Target, the FAD assembly factor SdhE from Alphaproteobacteria: MTGTKRSSEGLDAHRRKLLFRSWHRGMREMDLILGTFADAEIGTLTADEIDQYERLLDIVDTEFLPLVTGERPVPAEIDCAVLQKILASRRTMTF

Starting nanobody: DVQLVESGGGLVQPGGSLRLSCAASESIISKIAMAWYRQGPGEQRELVAVIWAEDDTNYADSVKGRFTISRDNAKNMVYLLMSNLRPEDTAVYYCNRFLSGPWGQGTQVTVSS

Co-folded model of the target and the binder:
């Protein structure tokens, strides 16, 4: 089963949109990584971190998946606090 | 593309152990996330375990503490060591990239007294 396990209560519209996008990438594995990250963190990211996350979500899956799985090193131009949080979240991913 | 062949399944009593093997045709599996999935009777295929490119691991809650994923890059092998097996672990087990399909034939694990 894929999909959010958290309530959207208390989230502003921008965060709700990003939470939805996290679970609807179209690849089960990417949905799982990004969706579980967003379930845990979307409500507590700062405004700057939300902007970082939105930019990361704009990366196409064929380019982004190898970065989040660790197959390819992260380019300096997209290495940001939120990306490091995503990479770390793999260790606590629930499924 | 990389060919993956699962083996090592069989019939085992509850509480028993098995080690599943996944033979890869290419060495690329040392640089990518690899996973075991399973599909029980009448169920959808589910993720069981992941080994990330950095060799960190993650497990489904239902198998955590009982299963261990590992790999041997020199042999192009991925393993799933299953301990304390339960009837609900009965399934066809598949090895794949953490990328969902295409699927091989899998290896049947049956846990029954």
């Amino acid at each position: 089963m894929t999909g959010t396990k958290r309530s959207s209560e208390g989230l502003d519209a921008h965060r709700r949109k990003l939470l939805f996008r996290s679970w609807h990438r179209g690849m089960r594995e990417m949905d799982l990584i990004l969706g579980t990250f967003a379930d845990a963190e979307i409500g507590t990211l700062t405004a700057d971190e939300i902007d970082q996350y939105e930019r990361l979500l704009d990366i196409v899956d064929t380019e982004f998946l190898p970065l989040v799985t660790g197959e390819r090193p992260v380019p300096a131009e997209i290495d940001c606090a939120v990306l490091q949080k995503i990479l770390a979240s793999r260790r606590t991913m629930t499924f | 593309d990389v060919q993956l062949v699962e083996s090592g399944g069989g019939l085992v009593q509850p509480g028993g152990s098995l080690r599943l093997s996944c033979a890869a045709s290419e060495s690329i599996i040392s640089k990518i996330a690899m996973a075991w999935y399973r599909q029980g009777p009448g169920e959808q295929r589910e993720l069981v375990a992941v080994i990330w490119a950095e060799d960190d691991t993650n497990y489904a809650d239902s198998v955590k503490g009982r299963f261990t994923i590992s790999r041997d890059n020199a042999k192009n092998m991925v393993y799933l060591l299953m301990s304390n097996l339960r009837p609900e672990d009965t399934a066809v087990y598949y090895c794949n990239r953490f990328l969902s399909g295409p699927w091989g034939q899998g290896t049947q694990v049956t846990v029954s007294s």

Residues are numbered sequentially along each chain, not by an antibody scheme. The site combines the target's helical residues R28, E29, I33, T69, R90 and R91 with its loop residues G70, E71, M93 and F95. All three binder CDRs reach it, as does the framework.

Every structure and binding outcome here is a prediction, with no measurement behind it. Each trial alters the parent sequence, meaning the best design so far.

## Trial 1

In the binder's CDR2, W52 packs against the target's I33, R90 and M93, D56 forms a salt bridge with R91, and Y59 grazes F95. What do W52Q, D56E and Y59I do?

Result: Predicted binding is sharply reduced, and no reliable pose emerges. Losing tryptophan's broad ring is a plausible cause, though the changes are not separated.

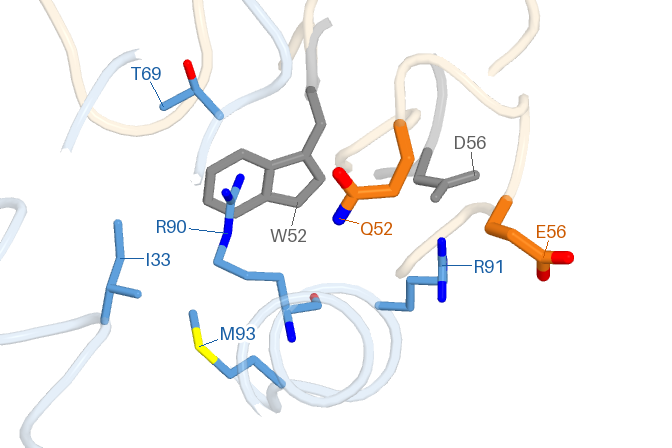
W52Q and D56E near the target's I33, R90, R91 and M93, with old side chains gray, new ones orange and target residues blue. Dashes in these pictures mark polar contacts in a single prediction; only those that persist from model to model count as bonds in the text.

## Trial 2

The binder's F98, in CDR3, rests on the target's E29 and I33. How does F98S fare with D56V and Y59F, at the positions beside R91 and F95?

Result: The variant underperforms badly in silico and cannot be placed with confidence. Serine probably leaves the ring's space empty, while valine cannot form a salt bridge.

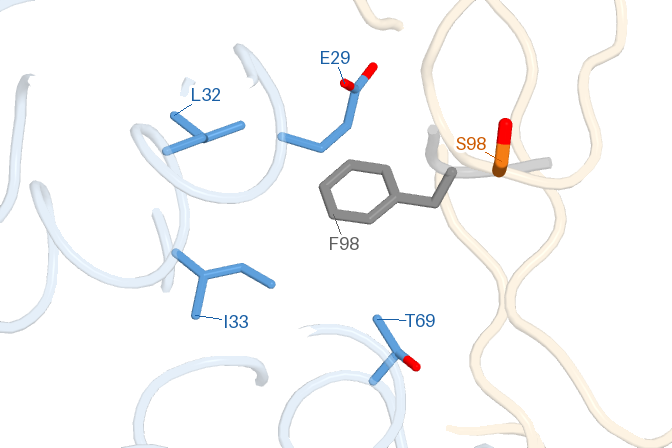
F98S, overlaid on the parent's pose, near the target's E29, I33 and T69.

## Trial 3

The binder's I32, in CDR1, touches the target's E71. Its N58 hydrogen-bonds to the backbone of R90, R91 and M93 and packs against M93 and F95. What follows from I32L, N58F and Y59H?

Result: Predicted binding is essentially unchanged, so the parent stays. L32 still touches E71, and H59 has no steady partner. F58 keeps the packing without the hydrogen bonds. New backbone hydrogen bonds from the binder's A33 to E71 and A53 to T69 may compensate.

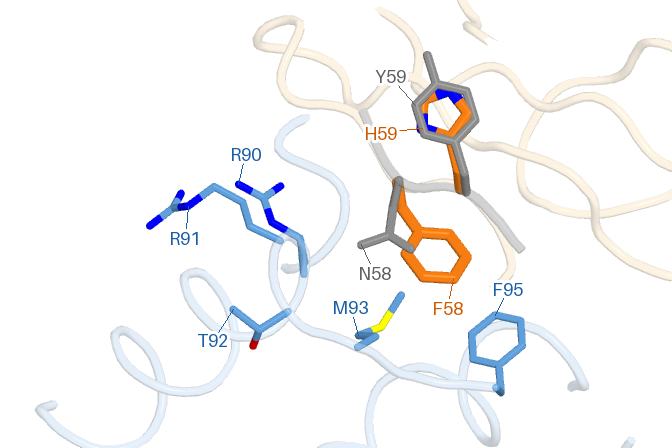
N58F and Y59H near the target's R90, R91, M93 and F95.

## Trial 4

The binder's A33 sits against the target's T69, V50 brushes F95, and F98 covers E29 and I33. What is the effect of A33H, V50F and F98N?

Result: The set is expected to hurt greatly, and its pose is uncertain. Larger side chains at 33 and 50 may crowd the interface, while asparagine gives up aromatic packing.

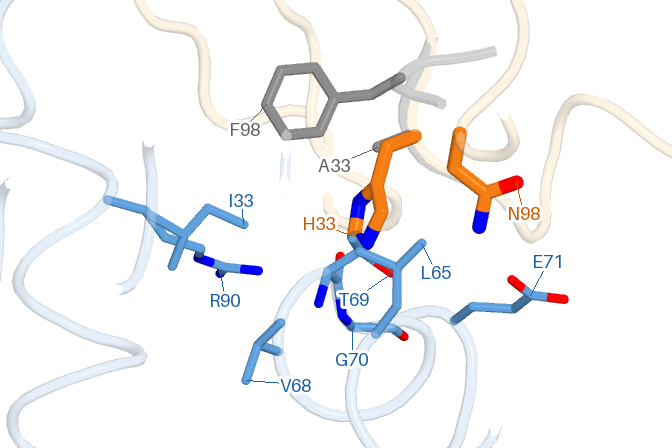
F98N and A33H, overlaid on the parent's pose, near the target's I33, T69 and E71.

## Trial 5

The binder's A33 meets the target's T69, E54 pairs with R90, and L99 only skims E29 and L65. What happens with A33S, E54D and L99G?

Result: Predicted binding is improved, and all three changes enter the parent sequence. The backbone of S33 hydrogen-bonds to E71, D54 keeps the salt bridge, and the binder's A53 now touches E71. G99 remains marginal. Smaller side chains at 54 and 99 may let the loops settle closer, but the credit cannot be divided.

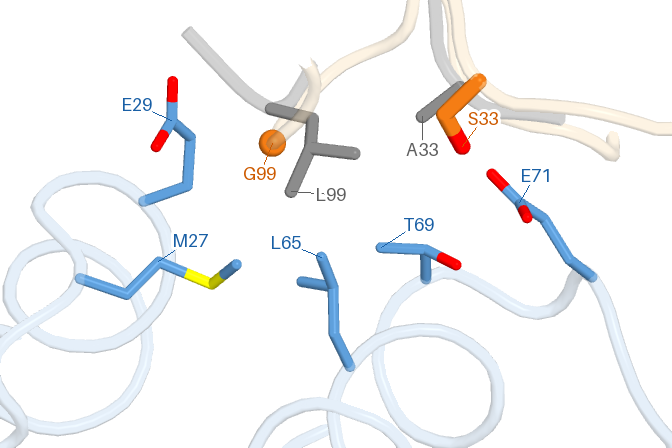
L99G and A33S near the target's E29, L65, T69 and E71.

## Trial 6

The binder's I32 touches the target's E71, D54 pairs with R90, and F98 now spans E29, I33, L65 and T69. How do I32F, D54L and F98R compare?

Result: They underperform by a wide margin in silico, yielding no trustworthy pose. Leucine cannot balance R90's charge, and arginine probably suits the largely nonpolar patch under position 98 poorly.

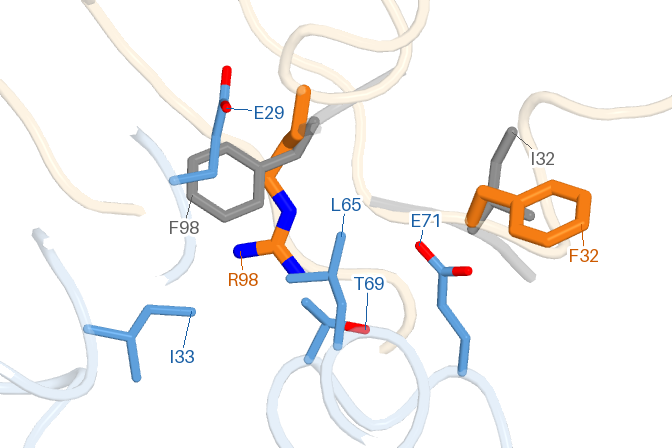
F98R and I32F, overlaid on the parent's pose, near the target's E29, I33, L65 and E71.

## Trial 7

The binder's A53, in CDR2, lies against the target's E71. What does A53Y do alone?

Result: Predicted binding stays about level, and the change is not kept. Y53 packs against T69 and G70 instead, and the binder's S33 gains a hydrogen bond to E71, but W52 loses touch with I33. These shifts may cancel.

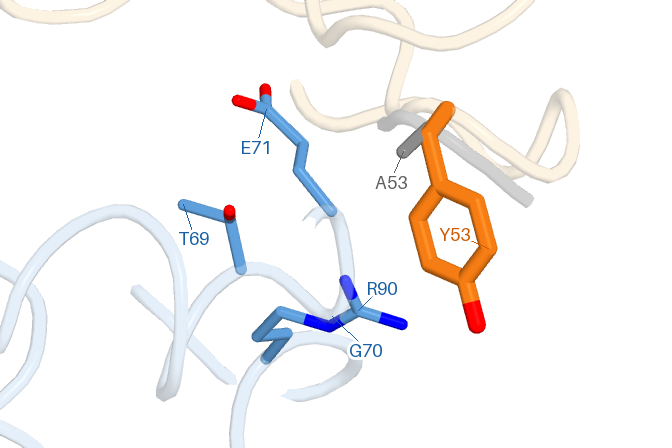
A53Y near the target's T69, G70 and E71.

## Trial 8

The binder's I32 packs against the target's E71. What comes of I32L on its own?

Result: This variant outperforms the parent in silico and replaces it. L32 still meets E71, while neighboring S33 gains a hydrogen bond to the backbone of T69. Moving the side chain's branch point away from the backbone may help CDR1 position that serine.

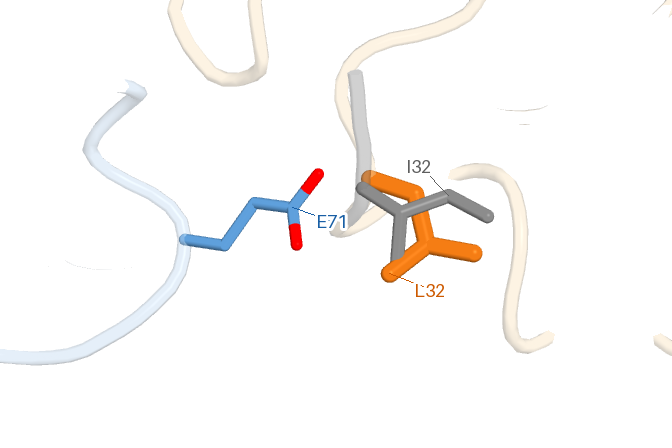
I32L beside the target's E71.

## Trial 9

The binder's L32 touches the target's E71, S33 hydrogen-bonds with T69 and E71, and G99 lies lightly by M27, E29 and L65. What do L32K, S33A and G99L bring?

Result: Predicted binding is reduced. K32 packs against E71 without forming a salt bridge, A33 cannot hydrogen-bond to T69 through its side chain, and L99 makes little contact. The binder's F98 trades L65 and T69 for the target's L32. The losses apparently outweigh new hydrogen bonds from the binder's S100 to E29.

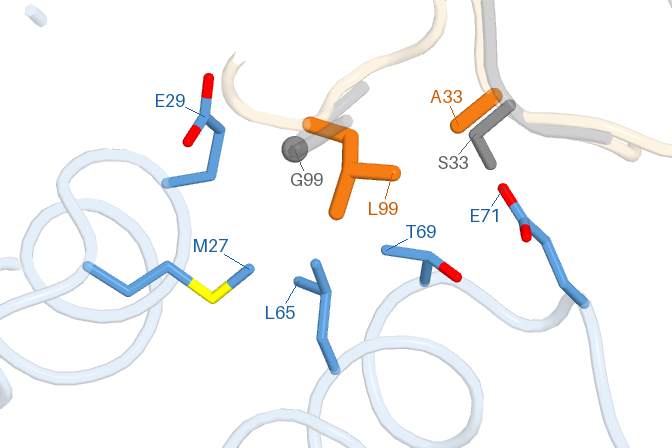
S33A and G99L near the target's E29, L65, T69 and E71.

## Trial 10

The binder's A53 meets the target's E71, Y59 grazes F95, and F98 lies across E29, I33, L65 and T69. How do A53S, Y59M and F98V fare?

Result: Together they are expected to hurt. S53 adds hydrogen bonds to the backbone of T69 and G70, and M59 stays peripheral, but V98 reaches only E29. Valine seems too short to cover the patch.

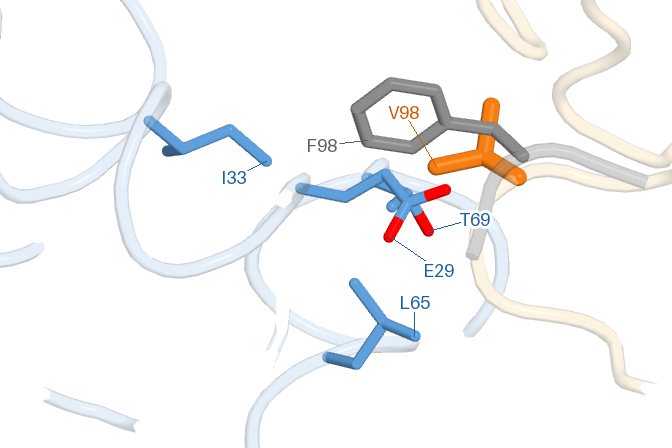
F98V near the target's E29, I33, L65 and T69.

## Trial 11

The binder's A53 touches the target's E71, D54 pairs with R90, and G99 is at the interface's edge. What follows from A53Y, D54L and G99R?

Result: Predicted binding falls steeply. Y53 rests on G70, L54 has no steady partner, and R99 merely brushes E29. Since A53Y alone is neutral in an earlier parent, the lost salt bridge or the bulky arginine is the likelier cause.

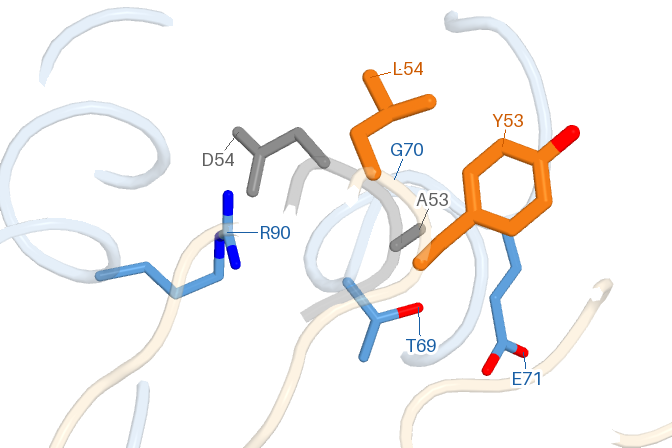
A53Y and D54L near the target's G70, E71 and R90.

## Trial 12

The binder's A53 lies by the target's E71, F98 covers E29, I33, L65 and T69, and G99 makes little contact. What is the effect of A53W, F98M and G99Y?

Result: In silico, the variant underperforms heavily. W53 packs against T69 and G70, and Y99 reaches L65, but M98 misses I33 and L65, and the binder's S33 loses its backbone bond to E71. Added bulk nearby apparently cannot replace the phenylalanine's fit.

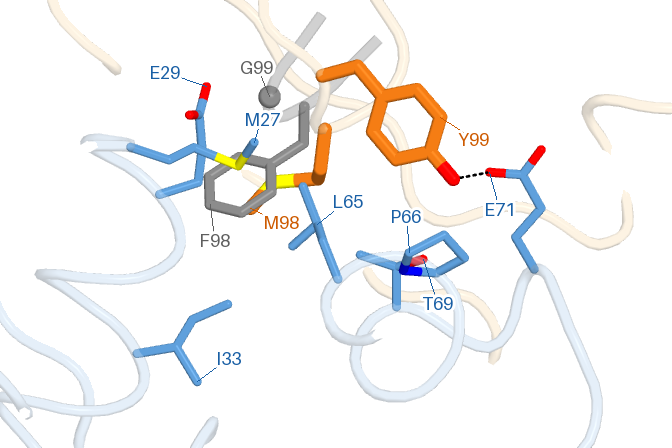
F98M and G99Y near the target's E29, I33, L65 and T69.

## Trial 13

The binder's A53 touches the target's E71, D56 now only grazes R91, and T57 has no steady partner. What happens with A53Y, D56I and T57I?

Result: The combination is expected to help and becomes the parent sequence. Y53 packs against T69 and G70, I56 lies against R90 and R91, and I57 stays out of contact. The binder's W52 gains V68, although S33 loses its bond to E71 and F98 leaves T69.

Arginine has a nonpolar stem that isoleucine can cover, which may be worth more than a loosely engaged aspartate. That is an inference, since D56I is not tested alone and D56V belongs to a set that underperforms in trial 2.

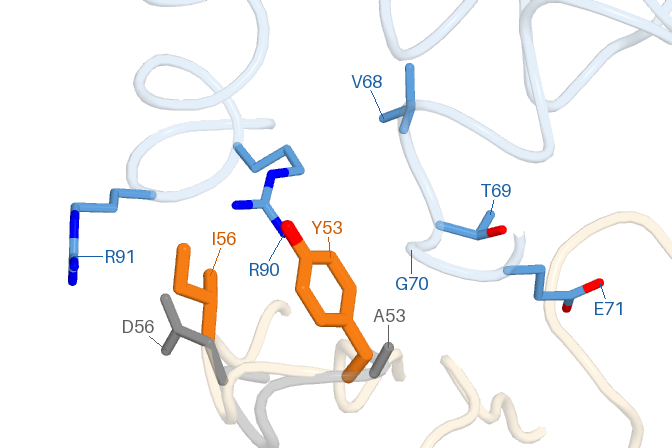
A53Y and D56I near the target's T69, G70, R90 and R91.

## Trial 14

The binder's L32 touches the target's E71, Y53 covers T69 and G70, and R97, in CDR3, forms a salt bridge with E71. How do L32Y, Y53R and R97I compare?

Result: Predicted binding is greatly reduced. Y32 still meets E71 and R53 hydrogen-bonds to the backbone of G70, but I97 hardly reaches E71. Removing that glutamate's charged partner is a likely contributor.

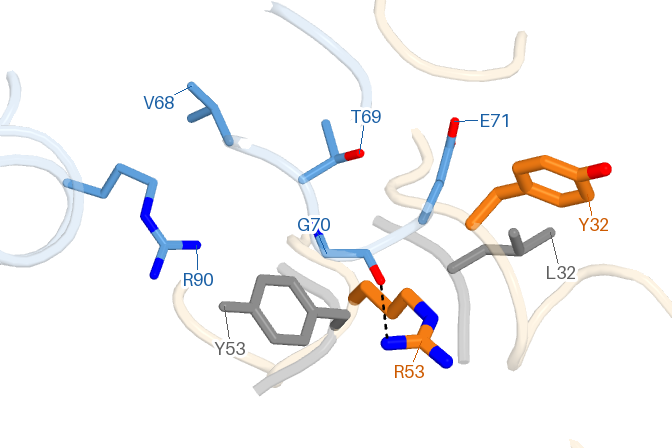
Y53R and L32Y near the target's T69, G70 and E71.

## Trial 15

The binder's L32 meets the target's E71, Y53 rests on T69 and G70, and F98 packs against E29, I33 and L65. What do L32A, Y53E and F98Y do?

Result: They are expected to hurt severely, and no dependable pose is found. Alanine offers less packing, glutamate may repel E71, and tyrosine's hydroxyl may not fit. Without a pose, these remain guesses.

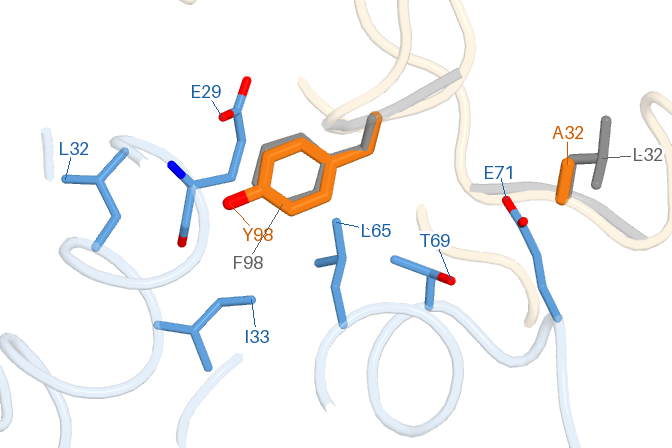
F98Y and L32A, overlaid on the parent's pose, near the target's E29, I33, L65 and E71.

## Trial 16

The binder's D54 and R97 pair with the target's R90 and E71, and F98 covers E29, I33 and L65. What comes of D54N, R97N and F98L?

Result: This design falls far below the parent in silico, with its placement unresolved. Neutral asparagines cannot form either salt bridge, and leucine lacks the flat ring, so several losses probably add up.

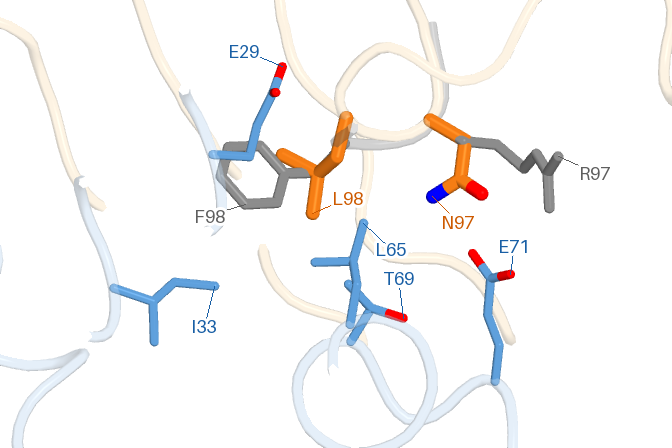
F98L and R97N, overlaid on the parent's pose, near the target's E29, I33, L65 and E71.

## What the target wants

The best design, from trial 13, is: DVQLVESGGGLVQPGGSLRLSCAASESIISKLSMAWYRQGPGEQRELVAVIWYDDIINYADSVKGRFTISRDNAKNMVYLLMSNLRPEDTAVYYCNRFGSGPWGQGTQVTVSS

It carries I32L, A33S, A53Y, E54D, D56I, T57I and L99G. Its predicted binding is much improved over the start, and its interface is modelled with confidence.

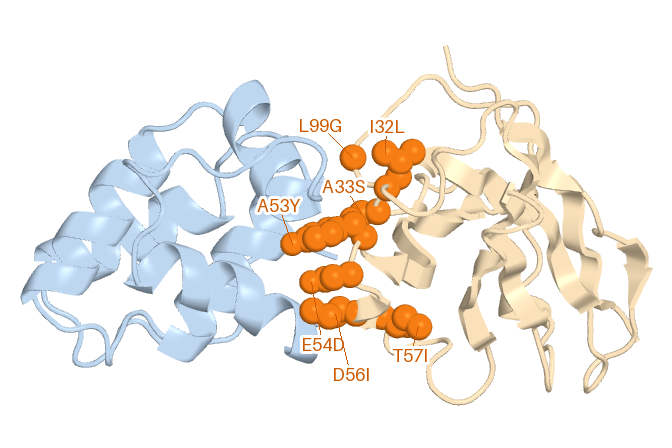
The final complex, with the target pale blue, the binder pale orange and the side chains that differ from the start as orange spheres.

The predictions favor aromatic packing flanked by salt bridges. The binder's W52 covers the target's I33, V68, T69, R90 and M93, while F98 covers E29, I33 and L65. An acid at binder position 54 pairs with R90, and R97 pairs with E71. Every variant that removes one of these rings or charges underperforms in silico, though always alongside other changes.

Around them, the models favor leucine at 32, the only change that helps in isolation. As parts of combinations, they favor serine at 33 to hydrogen-bond with T69, tyrosine at 53 over T69 and G70, isoleucine at 56 against the arginines, and glycine at 99. The binder's N58 holds the target's backbone at R90, though a variant with phenylalanine there breaks even. The framework contacts are never changed directly: Y37 with E29, R45 with R28, and L47, A60 and D61 with F95.

The predictions argue against replacing W52 or F98, neutralizing positions 54 or 97, and putting bulk back at 99.